# Variants of an antibody Fv against a Rhodovulum HPt domain-containing protein

The target was an HPt domain-containing protein from Rhodovulum.

Target sequence: MFVDLGEARAEGLIEMSVGRIEELLARLAIAAEDGRPETCAGLAREIRAVSDMIGLLSLSWAARGVERAALSRDPVALAATRDRLRRMALRSFRLTEELRHRSG

Starting Fv, with the heavy and light chains each numbered sequentially: VH: QVQLVQSGAEVKKPGSSVKVSCKASGYSIEYLSISWVRQAPGQGLEYLGYIRILIDYTNYNEKFKGRVTITADKSTSTAYMELSSLRSEDTAVYYCARIRYTSDGGPALDVWGQGTMVTVSS VL: DVVMTQSPLSLPVTLGQPASISCRSSQSVVPPNGNTNLNWFQQRPGQSPRRLIYKVSNRLSGVPDRFSGSGSGTDFTLKISRVEAEDVGVYYCMQMATTIPTFGQGTKLEIK

Backbone model:
């Protein structure tokens, strides 16, 4: 079994990273609505980096799709890849919540 | 900028329920995490629980297990806290607050609603 | 559960003098990455709490530099170098190292 401090660190890192990804997704939605594709690409890169750090590989792949669509300035592709990113975020976050130990 | 505006004061009888609303503006609520905190008159702050709205995931302080329910309605950008089986000791100001993460910080309660006074009296 | 214990609970102070508030946790709130999520809140009479200090010692924008935080492990301190009339209120420490955060009991700062 993990040392208690080690368990708290792992849970803390995952919680912090999931929260950061949620913030980036909220900003991405706004940037997309505002028609700011370079901002969308930057936010997607950041989502990918944080996802890779904690092993959310499906989310990382979906974020890469958003980045490519944003850089291509294809609004249809951007909408489609953002929808896939949202679906992967939902799945990934549910999985991480089920794997965390709850105190209650 | 995110603002949280809460519903108005309520007076309730013991044994009843109260549902306090917290409307978020200036942000896509889908990706927010909303906490609920209360403060009895002359007392300190007490954490009730939170919701991660995207995944509809809630977690509650064990003290309130079975009596508190936290929900959200994405279409109206509104989070709710319902407390049932009210007692006089549930008289308090109830606050909603957003949980925010930053790259160099941890989670924080960075934006607070104005508070909702709930009075439980016979 | 992590219990946060503040001392003193009531702090009468003369204008212009320093004030010091202690917060002690029942177990370490220092995560392995060293970024201790220990916060200080101020609640002025009739207002919602507002955050003053995050990560033990970092002031938020708009918080006067007379406020400072320090500490490590289980022992944390909020200091006000020179109390002003606007500083009246209740001060809370809060840890967010656990899934359900916990607050200290609060310290009521008042002018003698």
């Amino acid at each position: 079994m993990f040392v208690d401090l080690g368990e708290a660190r792992a849970e803390g890192l995952i919680e912090m990273s999931v929260g950061r990804i949620e913030e980036l997704l909220a900003r991405l939605a706004i940037a997309a609505e505002d028609g700011r594709p370079e901002t969308c690409a930057g936010l997607a890169r950041e989502i990918r980096a944080v996802s890779d750090m904690i092993g959310l590989l499906s989310l990382s792949w979906a974020a890469r799709g958003v980045e490519r669509a944003a850089l291509s300035r294809d609004p249809v592709a951007l909408a489609a890849t953002r929808d896939r990113l949202r679906r992967m975020a939902l799945r990934s976050f549910r999985l991480t919540e089920e794997l965390r130990h709850r105190s209650g | 900028q995110v603002q949280l505006v809460q519903s108005g004061a309520e007076v309730k009888k013991p044994g009843s329920s109260v549902k306090v609303s917290c409307k978020a503006s200036g942000y896509s609520i889908e990706y927010l995490s909303i906490s609920w905190v209360r403060q009895a008159p002359g007392q300190g702050l007490e954490y009730l629980g939170y919701i991660r709205i995207l995944i509809d995931y809630t977690n509650y302080n064990e003290k309130f297990k079975g009596r508190v329910t936290i929900t959200a309605d994405k279409s109206t950008s509104t989070a709710y806290m319902e407390l049932s089986s009210l007692r006089s000791e549930d008289t308090a100001v109830y606050y909603c607050a957003r949980i925010r993460y930053t790259s160099d910080g941890g989670p924080a309660l960075d934006v607070w609603g104005q508070g909702t006074m709930v009075t439980v009296s016979s | 559960d992590v219990v946060m214990t503040q001392s003193p609970l009531s702090l009468p102070v003369t204008l212009g003098q320093p004030a010091s508030i202690s917060c002690r946790s029942s177990q370490s709130v220092v995560p392995p990455n060293g970024n201790t999520n220990l916060n200080w809140f101020q609640q002025r009479p009739g207002q919602s709490p507002r955050r003053l200090i995050y990560k033990v010692s970092n002031r938020l924008s708009g918080v006067p530099d007379r406020f400072s935080g320090s500490g490590s492990g289980t022992d944390f301190t909020l200091k006000i170098s020179r109390v002003e009339a606007e500083d009246v209120g209740v001060y809370y420490c809060m840890q967010m190292a656990t899934t359900i955060p916990t607050f200290g009991q609060g310290t009521k700062l008042e002018i003698k």

All structures and binding outcomes described here were computed, and none was measured.

## Heavy CDR2 and the CDR1 loops

Step 1, heavy p.Arg52His/light p.Asn33Glu, was expected to give a weaker binder than the starting design, which remained the parent, the running best on which each step was built. Heavy Arg52 had formed salt bridges with target Glu22 and Glu97, while light Asn33 had only grazed target Arg9 and Met16. The variant could not be placed reliably on the target. A shorter, mostly neutral histidine would probably give up those bridges, but the effects of the two swaps were not separated.

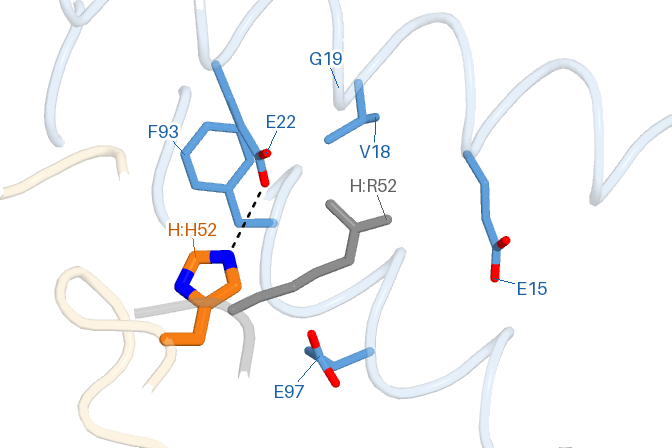
Heavy p.Arg52His near target Glu22, Phe93 and Glu97, with the old side chain gray, the new one orange and target residues blue. The close-ups each come from a single predicted structure, whose polar contacts are dashed; some don't hold up in repeat predictions, and the text doesn't count them.

Step 2, heavy p.Tyr50Trp/p.Asn59Leu, made binding less likely by the model and was dropped. Heavy Tyr50 had just brushed target Arg100, and heavy Asn59 had no lasting contact. No dependable binding arrangement emerged for the variant, and such sparse contacts did not explain why.

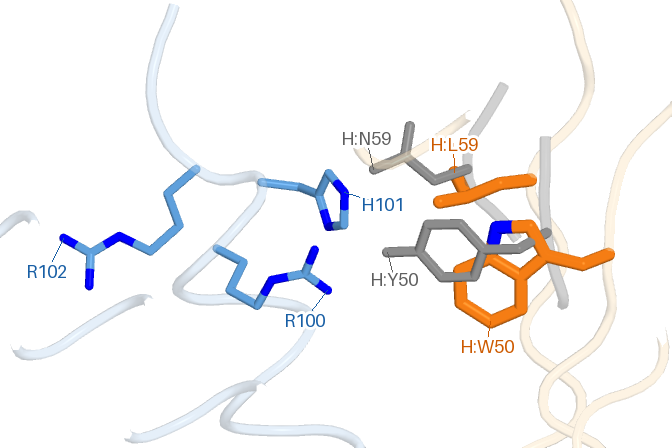
Heavy p.Tyr50Trp/p.Asn59Leu with target Arg100, His101 and Arg102.

In step 3, heavy p.Arg52His/p.Ile55Leu left predicted binding about the same, and the parent stayed. The Fv, however, sat differently on the target. Heavy His52 packed against target Glu22 and hydrogen-bonded to its backbone, replacing the arginine's salt bridges. Heavy Ile55 had lain against target Leu90, Phe93, Arg94 and Glu97, whereas Leu55 met target Leu25 and Arg86. The tie thus seemed to reflect an alternative fit more than interchangeable side chains.

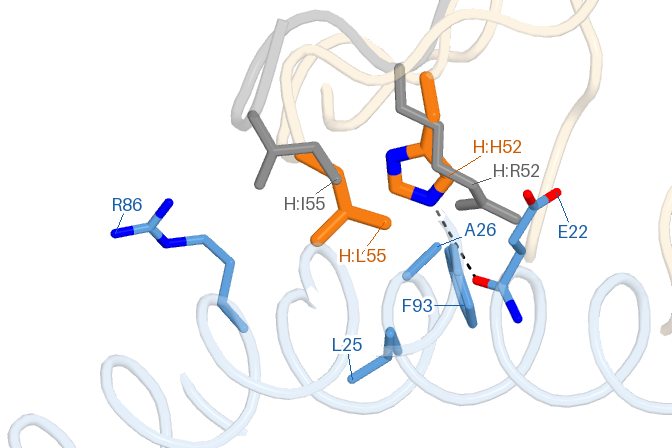
Heavy p.Arg52His/p.Ile55Leu near target Glu22, Leu25 and Arg86, with the old binder laid onto the new pose.

Step 4, heavy p.Tyr31Gly, produced an expected weaker binder and was not kept. The tyrosine had rested on target Leu25 and Ala26, and without it the Fv's placement became uncertain. Glycine removes the ring and loosens the backbone, so the loss of cover for this nonpolar patch was a plausible cause.

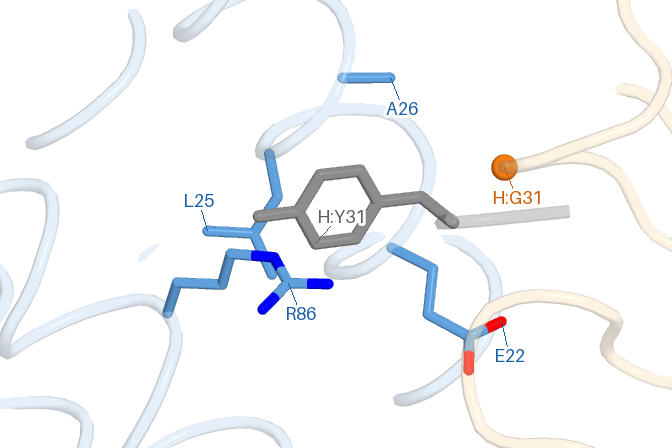
Heavy p.Tyr31Gly beside target Glu22, Leu25, Ala26 and Arg86.

With heavy p.Ser28Pro/p.Thr102Ser in step 5, the design was more likely to bind, by the model, and became the parent. Heavy Ser28 had made no consistent contact, but Pro28 packed against target Ile30. Heavy Thr102 had skimmed target Glu23, and Ser102 had no regular partner. Proline's compact nonpolar ring suits an isoleucine neighbour and may also steady the loop, although the gain belonged to the pair.

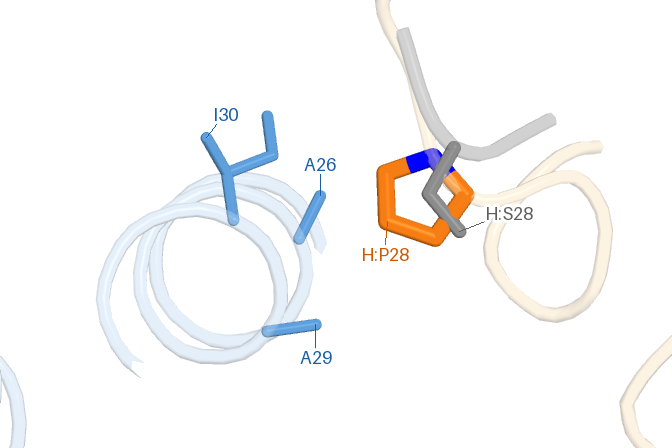
Heavy p.Ser28Pro with target Ala26, Ala29 and Ile30.

Step 6, heavy p.Pro28Ala/p.Ile55Val, was expected to bind more weakly than this new parent and was discarded. Heavy Ala28 lost the contact with target Ile30. Heavy Val55 held on to target Leu90 and Phe93 but no longer reached Arg94 or Glu97. Both swaps trimmed nonpolar surface, and either could have contributed.

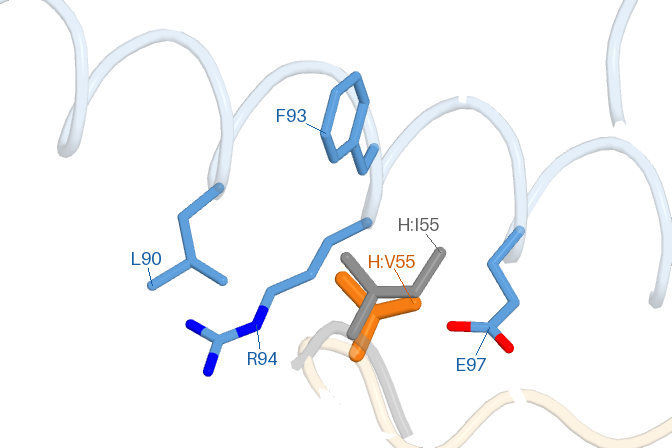
Heavy p.Ile55Val near target Leu90, Phe93, Arg94 and Glu97, with the old binder superimposed on the new pose.

## Heavy position 50, light CDR3 and heavy CDR1

After heavy p.Tyr50Pro in step 7, the design was about as likely to bind as before, by the model, so the parent was retained. Neither residue contacted the target consistently in this comparison, which may be why so drastic a change in shape was tolerated.

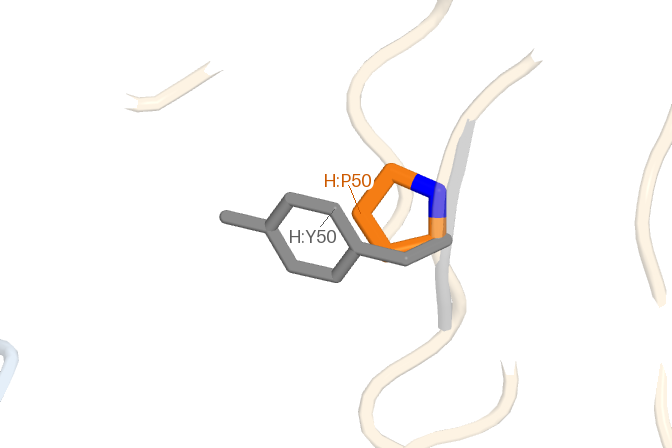
Heavy p.Tyr50Pro, with the old binder laid onto the new pose and no target residue near enough to draw.

Step 8, light p.Thr98Asp, made little difference to expected binding and was not carried forward. Neither threonine nor aspartate engaged the target steadily, so the added negative charge apparently found no partner.

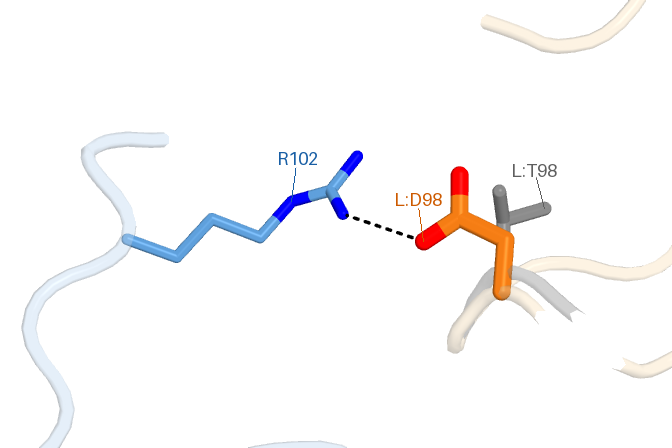
Light p.Thr98Asp and target Arg102, with the old binder overlaid on the new pose.

Step 9, heavy p.Pro28Asp/light p.Thr99Tyr, lowered the modelled likelihood of binding, leaving the parent in place. Heavy Asp28 gave up the packing on target Ile30, and heavy Ile55 lost its contact with target Arg94. Light Tyr99, like the threonine, only grazed target Arg100. The larger ring seemed to add nothing that could offset the lost packing.

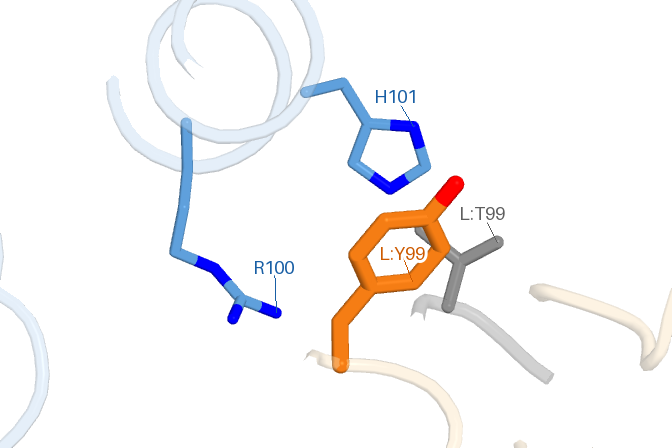
Light p.Thr99Tyr beside target Arg100 and His101.

In step 10, heavy p.Pro28Phe/p.Tyr31Phe was expected to yield a far weaker binder and was set aside. The parent residues had covered target Ile30, Leu25 and Ala26, but the variant had no reliable placement. Phenylalanine might have been too bulky for the proline's site, though this step alone could not distinguish that from the loss of the tyrosine hydroxyl.

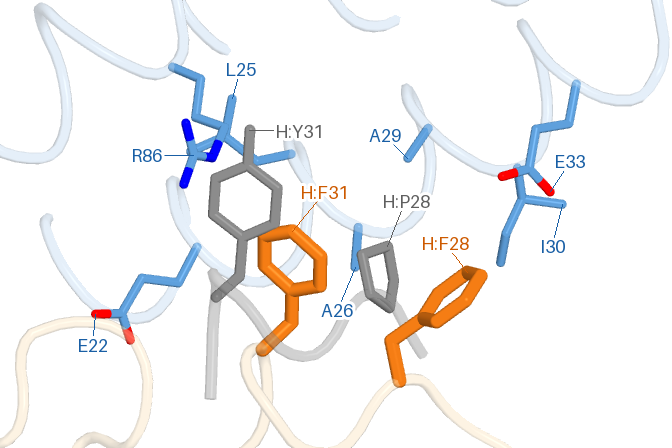
Heavy p.Pro28Phe/p.Tyr31Phe with target Leu25, Ala26, Ala29 and Ile30.

## The heavy CDR2 tip and the CDR1 loops

Step 11, heavy p.Leu54Phe, was expected to make a far stronger binder, which became the parent. Leucine had packed against target Leu90 and Phe93. Phenylalanine kept both and also reached target Glu22, Arg86 and Ala89, although heavy Ile55 lost its contact with Leu90. The broad ring probably filled this site more completely, meeting both nonpolar residues and the carbon stems of charged ones.

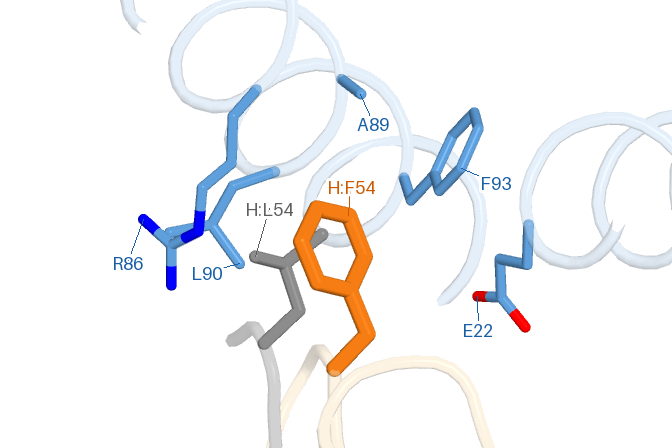
Heavy p.Leu54Phe among target Glu22, Arg86, Ala89, Leu90 and Phe93.

Step 12 combined heavy p.Tyr57Lys/light p.Pro31Leu, made binding more likely by the model, and was carried forward. Heavy Tyr57 had leaned on target His101; Lys57 instead formed a salt bridge with target Glu97, despite the nearby positive charge of target Arg100. Light Leu31 packed against target Met16, where proline had made no stable contact, and light Pro32 gained target Gly12, Leu13 and Met16. Charge pairing and wider nonpolar contact could both have helped.

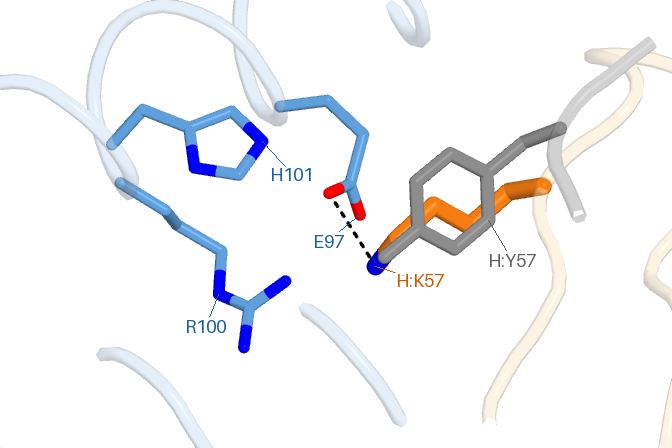
Heavy p.Tyr57Lys with target Glu97, Arg100 and His101.

The step 13 variant, heavy p.Phe54His/light p.Leu31Val, was far less likely to bind, by the model, and was rejected. Heavy His54 kept most of the ring's contacts and hydrogen-bonded to target Glu22, but lost Arg86. Heavy Tyr31 also gained packing on Glu22. Light Val31 scarcely reached target Met16, and light Pro32 lost Gly12 and Met16. The new contacts apparently could not compensate for a more polar ring and a shorter light-chain side chain together.

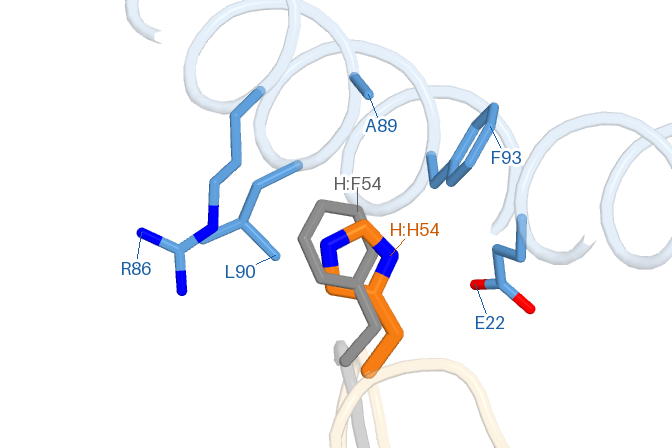
Heavy p.Phe54His amid target Glu22, Arg86, Ala89, Leu90 and Phe93.

Step 14, heavy p.Tyr31Phe/light p.Gly34Ser, was expected to bind about as well as the parent, which stayed. Heavy Phe31 preserved the packing on target Leu25 and Ala26. Light Ser34 turned a glancing contact with target Arg9 into a hydrogen bond, with no net benefit from the pair. This suggested that the ring mattered more than the hydroxyl at heavy position 31, and that heavy Phe28 was the likelier problem in step 10.

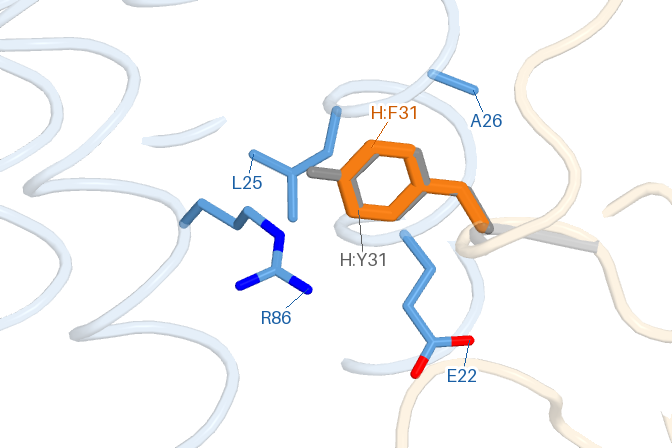
Heavy p.Tyr31Phe near target Glu22, Leu25, Ala26 and Arg86.

## Heavy CDR3

With heavy p.Ser102Arg in step 15, expected binding was essentially unchanged, and the swap was not adopted. Serine had lightly touched target Arg20 and Glu23. Arginine settled against neither, so its charge yielded no salt bridge.

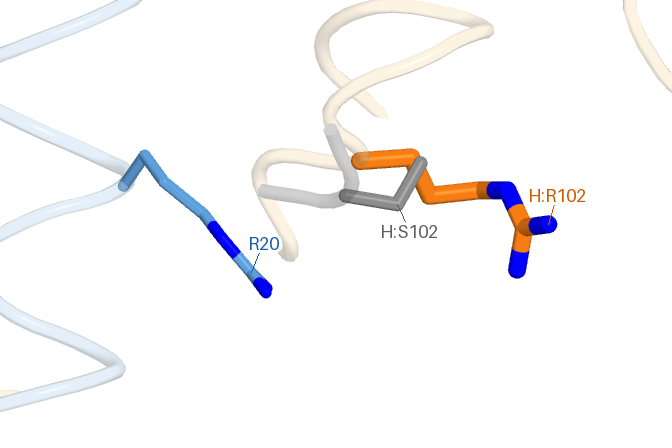
Heavy p.Ser102Arg with target Arg20.

Step 16, heavy p.Arg100Phe/p.Gly106Asp, gave an expected stronger binder, and both swaps were kept. Heavy Arg100 had formed a salt bridge with target Glu23. Phe100 packed against that glutamate instead, while heavy Arg98 took over the bridge and heavy Tyr27 added a hydrogen bond to it. Heavy Asp106 brushed target Met16, where glycine had no persistent contact. The reorganization around Glu23 was a plausible source of the gain, but neither swap was tested alone.

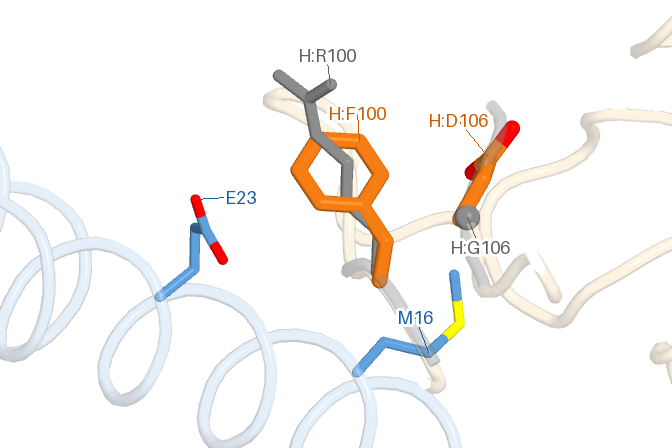
Heavy p.Arg100Phe/p.Gly106Asp with target Met16 and Glu23.

## The interface as a whole

The step 16 design ranked best overall. It had a confidently modelled interface and was expected to be a far stronger binder than the start. It carried heavy p.Ser28Pro/p.Leu54Phe/p.Tyr57Lys/p.Arg100Phe/p.Thr102Ser/p.Gly106Asp and light p.Pro31Leu.

Final Fv: VH: QVQLVQSGAEVKKPGSSVKVSCKASGYPIEYLSISWVRQAPGQGLEYLGYIRIFIDKTNYNEKFKGRVTITADKSTSTAYMELSSLRSEDTAVYYCARIFYSSDGDPALDVWGQGTMVTVSS VL: DVVMTQSPLSLPVTLGQPASISCRSSQSVVLPNGNTNLNWFQQRPGQSPRRLIYKVSNRLSGVPDRFSGSGSGTDFTLKISRVEAEDVGVYYCMQMATTIPTFGQGTKLEIK

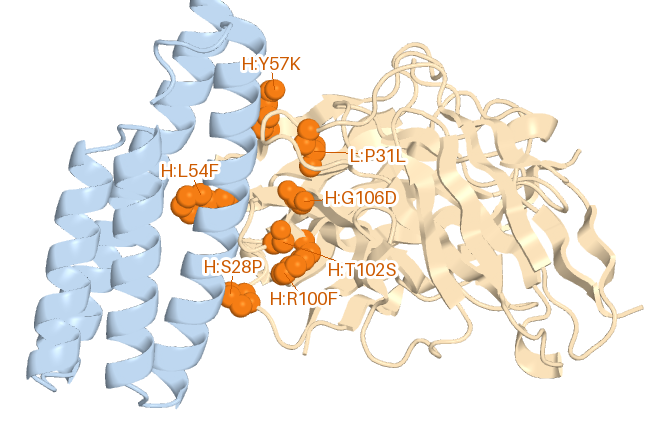
The whole final complex, with the target pale blue, the binder pale orange and side chains that differ from the start as orange spheres.

The predictions favored nonpolar cover over the target's helices. The clearest case was phenylalanine at heavy position 54, against target Ala89, Leu90 and Phe93, with heavy Ile55 alongside. Favored designs also had a compact proline at heavy 28 against target Ile30, an aromatic ring at heavy 31 over target Leu25 and Ala26, and light Leu31 and Pro32 around target Met16.

Around this packing, the predictions favored complementary charges: heavy Arg52 for target Glu22 and Glu97, heavy Lys57 for Glu97, and heavy Arg98 for Glu23, supported there by heavy Tyr27 and Phe100. Heavy Glu30 paired with target Arg86 but was never varied.

The predictions disfavored removing the ring at heavy 31 and, on the evidence of paired swaps, replacing heavy Pro28, making heavy 54 polar, or shortening heavy 55 or light 31. Charges added without a partner, at light 98 or heavy 102, brought no predicted benefit.